# Designing a nanobody against a MerR family regulator

The target is a MerR family transcriptional regulator from Bacillota, possibly just one domain of it.

Target sequence: MTQYTSGQFAKLANATLRTIRYYDKEGLLKPSFVASNGFRFYNDNDLIKLQQILLFKYLGFSLAEIKSMNLNDVDPLTLSNALFVQKKMVEEKIG

Starting nanobody, numbered sequentially along the chain: QVQLQESGGGLVQPGGSLRLSCAASGTDDDNNNMGWYRQAPGKERELVASISDDGITSYAESVEGRFTISRDNVKNTLYLQMNSLKPEDTAMYYCRDFDEESWGQGTQVTVSS

Here is the predicted structure of the unmutated complex.
């Protein structure tokens, strides 16, 4: 089972360590394991979740909106609906 | 790219104290998971103390109560305060950045009467 420290995990995802720590603190993405010395470890499933979070952030969703989503249960229809809503919001701001 | 530079080692009598420093450069990150290792002649390198990215400290049983790990995020420097030193604490001490997976060059601590 592959486990990464916070810094290794950040490198794998092209994210900053500060971002990973912030997501843990805000409850958006928790480590899969916390050792007795306080070191946080993430696994490959956490990497998938992080990639989804980064995608939604790129699409313009706020962290609050991303937190309201159940990323474990996101399916293609839910993603399509979210993108449609975001598209409409951008069109209204332009219009 | 990350460089770790230890200092503060030396020769000290039993019961004495030393403070080791590890200055980190070449990174914008602060509060990395850090630690101190030591290696005595003929022995394996062992973890002596660690500090997590949120400040939780941990110590090997052999040094607990005598050693204190700490850091100064403004100076980007890791410390190891070593009190009540014993001859068995004689070793090369290394700074470790667990997130960057880097080592310092080591600083020698020798405890002898």
């Amino acid at each position: 089972m592959t486990q990464y420290t916070s810094g290794q995990f950040a490198k794998l995802a092209n994210a900053t360590l500060r971002t990973i720590r912030y997501y843990d603190k805000e409850g958006l993405l928790k480590p899969s394991f916390v050792a007795s010395n306080g070191f946080r470890f993430y696994n490959d499933n956490d990497l998938i979740k992080l990639q989804q979070i980064l995608l939604f952030k790129y699409l313009g969703f706020s962290l609050a909106e991303i937190k309201s989503m159940n990323l474990n249960d996101v399916d293609p229809l839910t993603l399509s609906n979210a993108l449609f809503v975001q598209k409409k919001m951008v069109e209204e701001k332009i219009g | 790219q990350v460089q770790l530079q230890e200092s503060g080692g030396g020769l000290v009598q039993p019961g004495g104290s030393l403070r080791l420093s590890c200055a980190a450069s070449g990174t914008d990150d602060d509060n990395n998971n850090m630690g101190w290792y030591r290696q005595a002649p003929g022995k394996e390198r062992e973890l002596v103390a660690s500090i997590s990215d949120d400040g939780i400290t941990s110590y090997a049983e052999s040094v607990e109560g005598r050693f204190t790990i700490s850091r100064d995020n403004v100076k980007n420097t890791l410390y190891l305060q070593m009190n009540s030193l014993k001859p068995e604490d004689t070793a090369m001490y290394y700074c470790r950045d667990f997130d960057e997976e880097s080592w310092g060059q080591g600083t020698q601590v020798t405890v002898s009467s």

All structures and changes in binding described here come from computation, not experiment.

1. In the starting design, the first template, N33 in CDR1 rests against the target's F39. What does mutating N to Y at position 33 do? It is predicted to strengthen binding, and this variant becomes the template. Y33 packs against the target's T5, F39 and R40, and hydrogen bonds to S6 and to the backbones of S6 and R40. Among other changes, the binder's D29 gains a salt bridge to the target's K11, while the binder's D53 loses a hydrogen bond to S6. The ring probably fills space that asparagine leaves empty, bringing a hydroxyl within reach of polar partners.

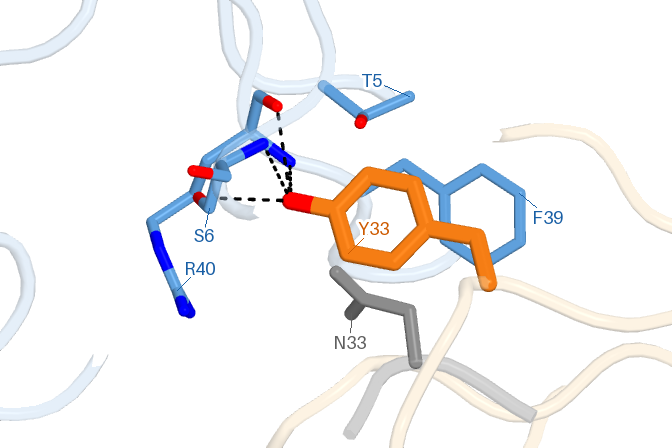
N to Y at position 33, with the old side chain in gray, the new one in orange and target residues T5, S6, F39 and R40 in blue. The close-ups each come from a single predicted structure, whose polar contacts are dashed; some don't hold up in repeat predictions, and the text doesn't count them.

2. The binder's D54 in CDR2 forms a salt bridge with the target's R40, and F98 in CDR3 lies against the target's F39. How does a variant with D to Y at position 54 and F to L at position 98 fare? The result is a large predicted loss, with no reliable binding pose, so the template stays. Removing either a charge pair or an aromatic contact could be responsible.

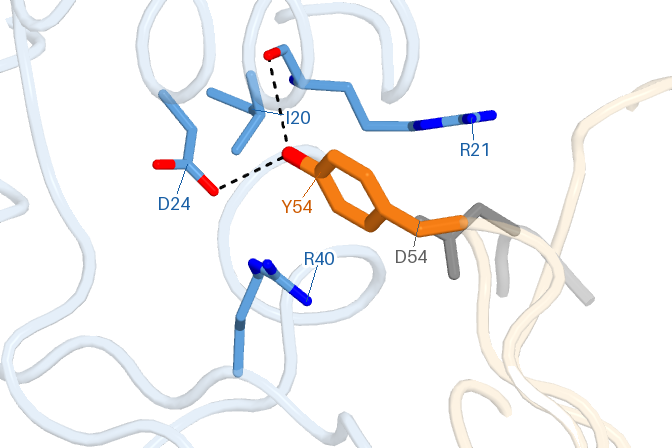
D to Y at position 54, with target residues I20, R21, D24 and R40.

3. What follows from S to Y at position 58 in CDR2, where serine touches the target's N37, together with F to Y at position 98, beside the target's F39? The pair is expected to enhance affinity, and both mutations enter the template. Each tyrosine keeps its predecessor's partner, so the contacts offer no clear explanation. Broader packing on N37 is plausible, but neither mutation can be credited alone.

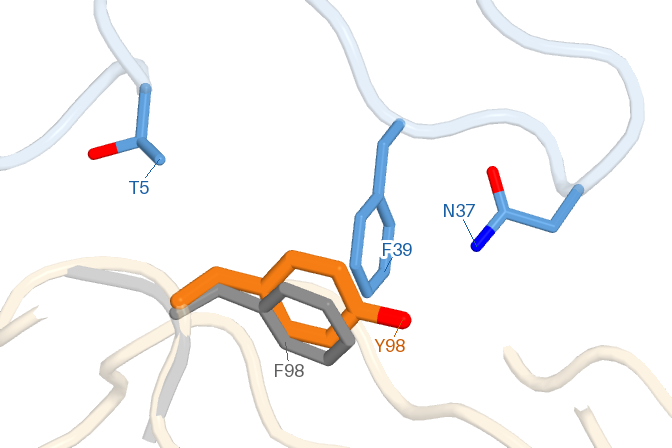
F to Y at position 98, with target residues T5, N37 and F39.

4. D30 in CDR1 has no lasting contact with the target, whereas the binder's D54 pairs with the target's R40. What if D to E at position 30 is combined with D to Y at position 54? This is computed to be strongly unfavorable, yields no dependable pose and is dropped. Suspicion falls on Y54, which the second variant also carries.

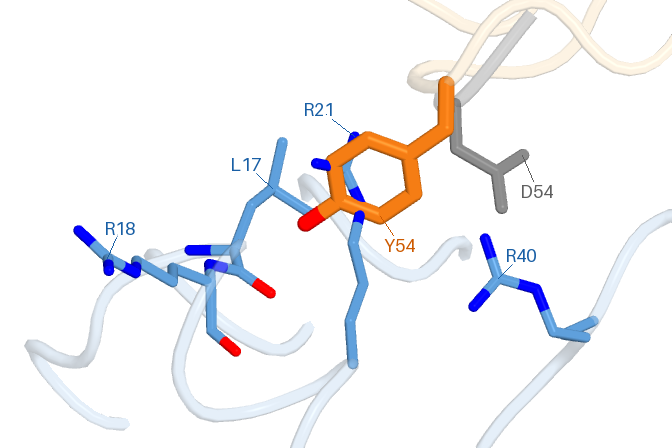
D to Y at position 54, overlaid on the template's pose, with target residues L17, R18, R21 and R40.

5. The binder's Y33 touches the target's T5, S6, F39 and R40, and its Y98 also meets F39. What comes of Y to R at position 33 with Y to H at position 98? Binding is predicted to weaken sharply, and no convincing complex emerges. Arginine would put positive charge near the target's R40, and histidine offers F39 a smaller, more polar ring. Either may matter, and both tyrosines stay.

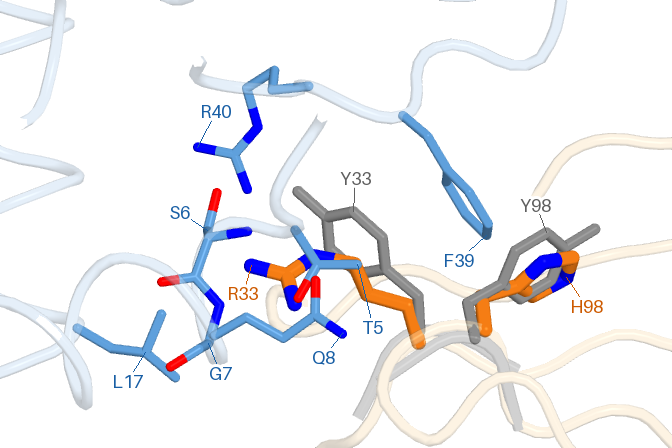
Y to R at position 33 and Y to H at position 98, overlaid on the template's pose, with target residues T5, S6, G7, Q8, L17, F39 and R40.

6. S50 in CDR2 hydrogen bonds to the target's N37 and touches F39, while the binder's D54 pairs with the target's R40. What is the effect of S to W at position 50 and D to Q at position 54? They are expected to reduce affinity greatly, leaving the pose uncertain, and neither is kept. Tryptophan may be too bulky for the serine's place, and glutamine lacks the charge that complements arginine.

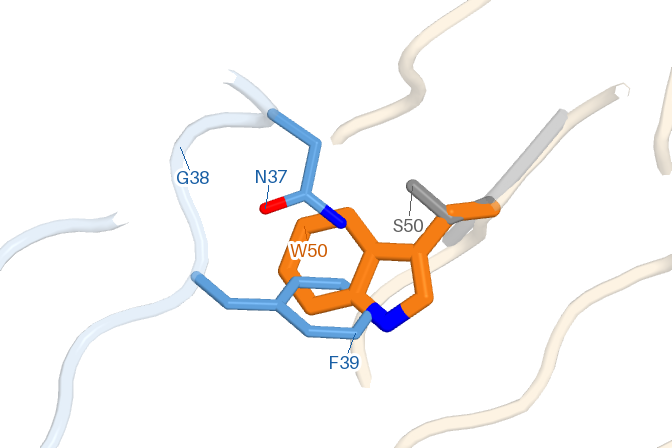
S to W at position 50, overlaid on the template's pose, with target residues N37, G38 and F39.

7. How do Y to D at position 33, a residue contacting the target's T5, S6, F39 and R40, and D to G at position 54, the partner of R40, affect the complex? A large loss is predicted, so the template holds. The binder shifts, with D33 touching only F39 and G54 making no stable contact. The binder's D29 also loses the target's K11, and its D99 loses a hydrogen bond to the target's T5. Shortening both side chains probably removes anchors that set the orientation.

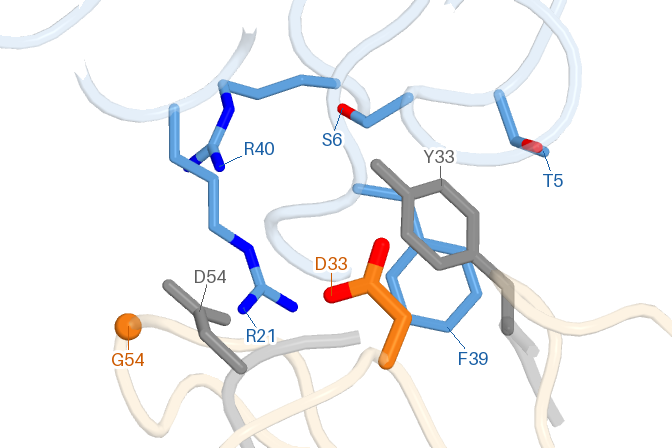
Y to D at position 33 and D to G at position 54, with target residues T5, S6, R21, F39 and R40.

8. D29 in CDR1 forms a salt bridge with the target's K11, and the binder's Y98 sits against the target's F39. What happens with D to Y at position 29 and Y to M at position 98? The combination is predicted to impair binding severely, gives no credible pose and is set aside. Flexible methionine may replace a flat ring poorly, though the change at 29 could also contribute.

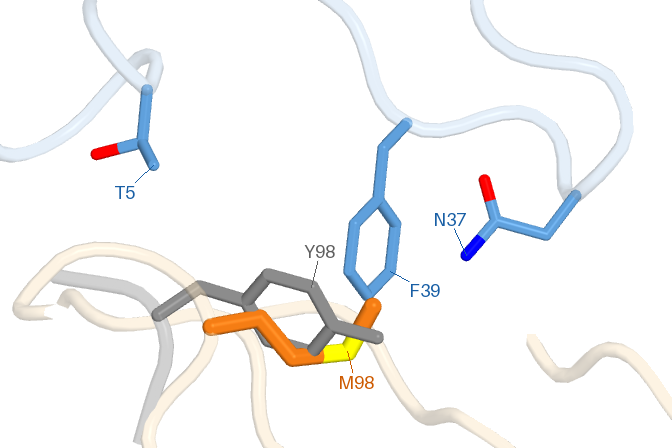
Y to M at position 98, overlaid on the template's pose, with target residues T5, N37 and F39.

9. Suppose Y to D at position 33, beside the target's T5, S6, F39 and R40, accompanies Y to S at position 58, beside N37. How does this variant compare? It is computed to be far less favorable than the template, which remains. S58 still touches N37, but D33 retains only F39. The binder moves, its N31 and N32 hydrogen bonding to the target's R21 while its S50 loses the bond to N37. Both D33 variants shift, suggesting that Y33 helps hold the pose.

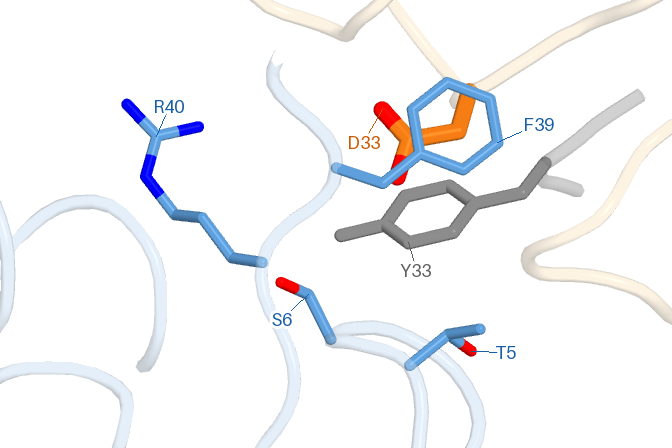
Y to D at position 33, with target residues T5, S6, F39 and R40.

10. The binder's Y33 hydrogen bonds to the target's S6 and R40 backbone. D53 in CDR2 touches the target's L17 and forms salt bridges with R21 and R40. What do Y to F at position 33 and D to N at position 53 do? They bring a steep predicted loss with no trustworthy pose, and are discarded. Both roughly preserve shape, so the missing hydroxyl, the missing charge or both are the likely cause.

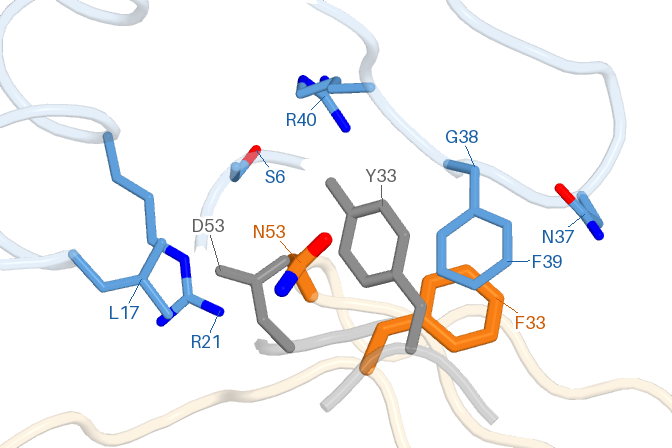
Y to F at position 33 and D to N at position 53, with target residues S6, L17, R21, N37, G38, F39 and R40.

11. What does D to Y at position 54, the partner of the target's R40, do by itself? It is predicted to weaken binding greatly, again without a reliable pose, and D54 stays. A bulky, neutral ring seems ill suited to this arginine-rich patch. This mutation could account for the losses in variants 2 and 4, which therefore say little about L98 or E30.

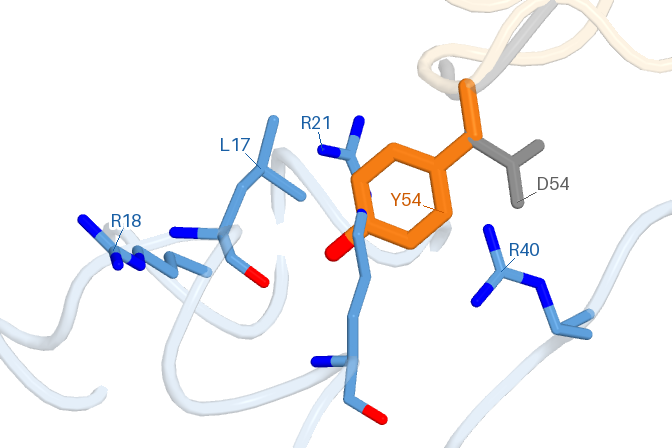
D to Y at position 54 alone, overlaid on the template's pose, with target residues L17, R18, R21 and R40.

12. The binder's D29 and D54 pair with the target's K11 and R40, respectively. What results from D to G at position 29 with D to E at position 54? Predicted affinity is about the same, and the template is retained. G29 has no lasting contact, while the longer E54 forms salt bridges with both R21 and R40 of the target. Position 54 apparently accepts either acid. The K11 bridge may be dispensable, or its loss may be offset by E54.

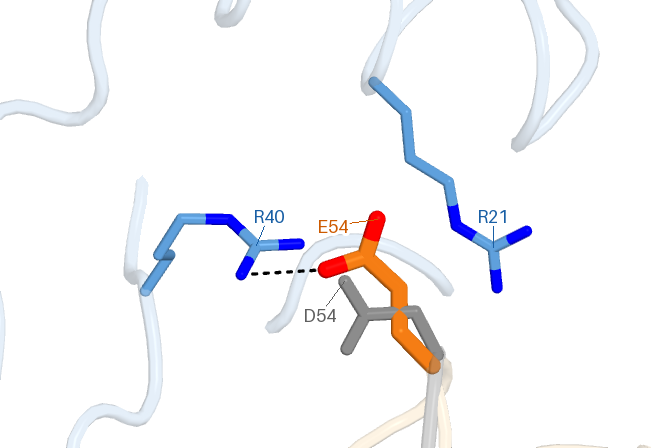
D to E at position 54, with target residues R21 and R40.

13. D30 makes no stable contact with the target. What is the effect of D to E at position 30 alone? The mutation is computed to be essentially neutral and is not carried forward. E30 also stays clear of the target, consistent with Y54 causing the loss in variant 4.

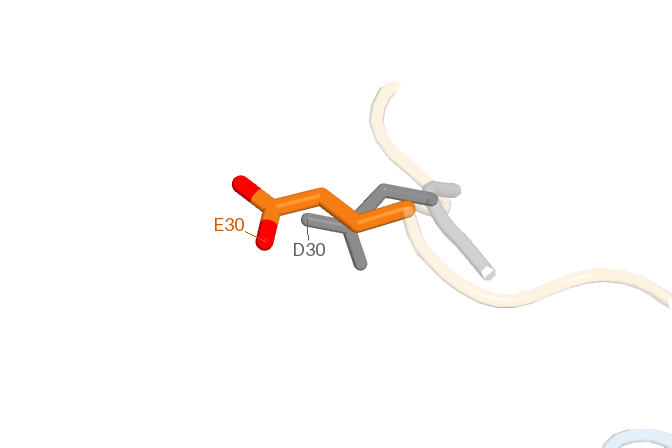
D to E at position 30, with no target residue near enough to show.

14. The binder's S50 contacts the target's N37 and F39. D99 in CDR3 packs against the target's T5 and hydrogen bonds to it, with a backbone hydrogen bond to Q8. How do S to R at position 50 and D to A at position 99 fare? Affinity is expected to fall sharply, no clear pose is found, and neither mutation is adopted. Arginine may crowd position 50, as tryptophan may, and alanine's side chain cannot hydrogen bond to T5.

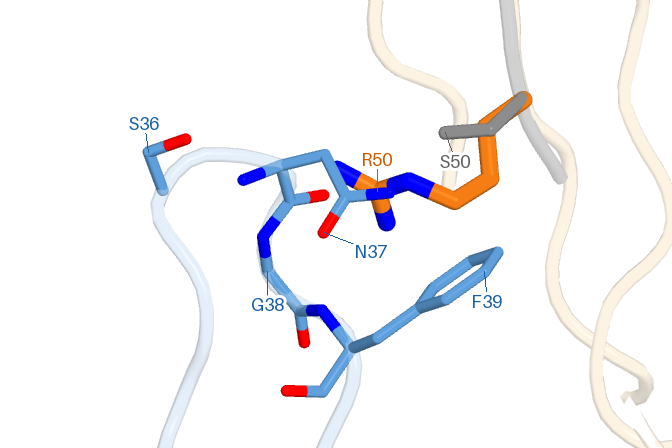
S to R at position 50, overlaid on the template's pose, with target residues S36, N37, G38 and F39.

15. In CDR3, D99 engages the target's T5 and Q8, while E100 only grazes the target's K11. What about D to S at position 99 with E to Y at position 100? This is predicted to impair binding heavily and leaves the pose unresolved, so the template is unchanged. Serine may be too short to reach T5, although the added bulk or lost charge at 100 could also matter.

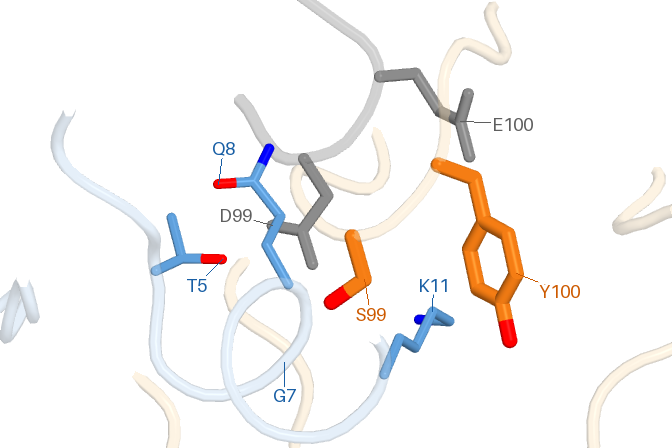
D to S at position 99 and E to Y at position 100, with target residues T5, G7, Q8 and K11.

16. Neither D28 in CDR1 nor I56 in CDR2 has a lasting target contact in the template. What follows from D to I at position 28 and I to T at position 56? Together they give a predicted gain, and both are kept. Neither new residue steadily touches the target. Elsewhere, the binder's N31 now packs on the target's L17 and its E101 hydrogen bonds to Q8, while its D54 loses the salt bridge to R40. The loops may settle differently, but the contacts do not reveal which mutation helps.

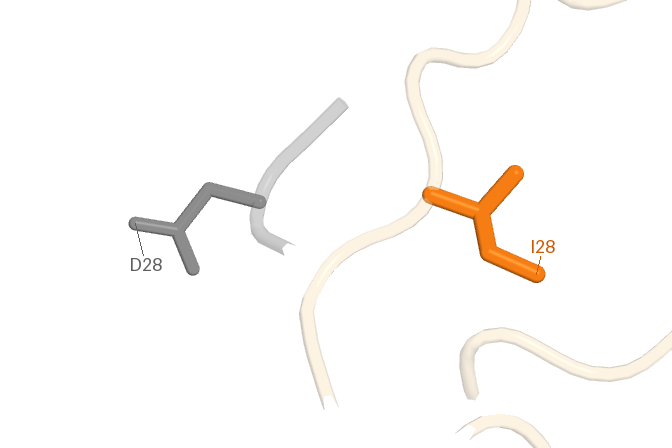
D to I at position 28, with the previous binder overlaid on the new pose and no target residue near enough to show.

Variant 16 is the best design overall, carrying I28, Y33, T56, Y58 and Y98. It is predicted to bind far better than the starting nanobody, though confidence in its modelled interface is only moderate.

Final sequence: QVQLQESGGGLVQPGGSLRLSCAASGTIDDNNYMGWYRQAPGKERELVASISDDGTTYYAESVEGRFTISRDNVKNTLYLQMNSLKPEDTAMYYCRDYDEESWGQGTQVTVSS

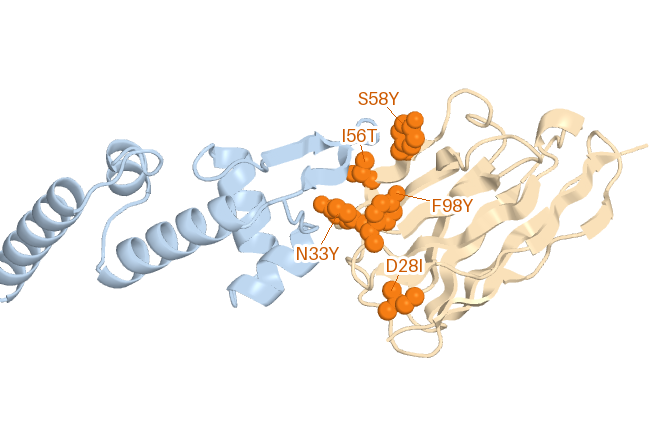
The final complex, with the target in pale blue, the binder in pale orange and side chains that differ from the start as orange spheres.

Against this target, the predictions favor a binder built around the target's strand residues F39 to F41 and the nearby T5 and S6. Tyrosine at binder position 33 has the clearest support, supplying both packing and hydrogen bonds. Around it, they favor an aromatic residue at 98 against the target's F39, a small polar residue at 50, and tyrosine at 58 against the target's N37. Aspartate at 99 and glutamate at 101 serve the target's T5 and Q8. Apart from position 33, these preferences rest on paired mutations or modelled contacts.

Near the target's R21 and R40, the predictions favor acids at binder positions 53 and 54, although of the two only D53 keeps a salt bridge, to R21, in the final model. Tyrosine at 54 is the clearest thing to avoid. Replacing Y33, enlarging S50 and removing the charge of D53 or D99 also look risky, while positions outside the contact surface, such as 28 and 56, are worth varying.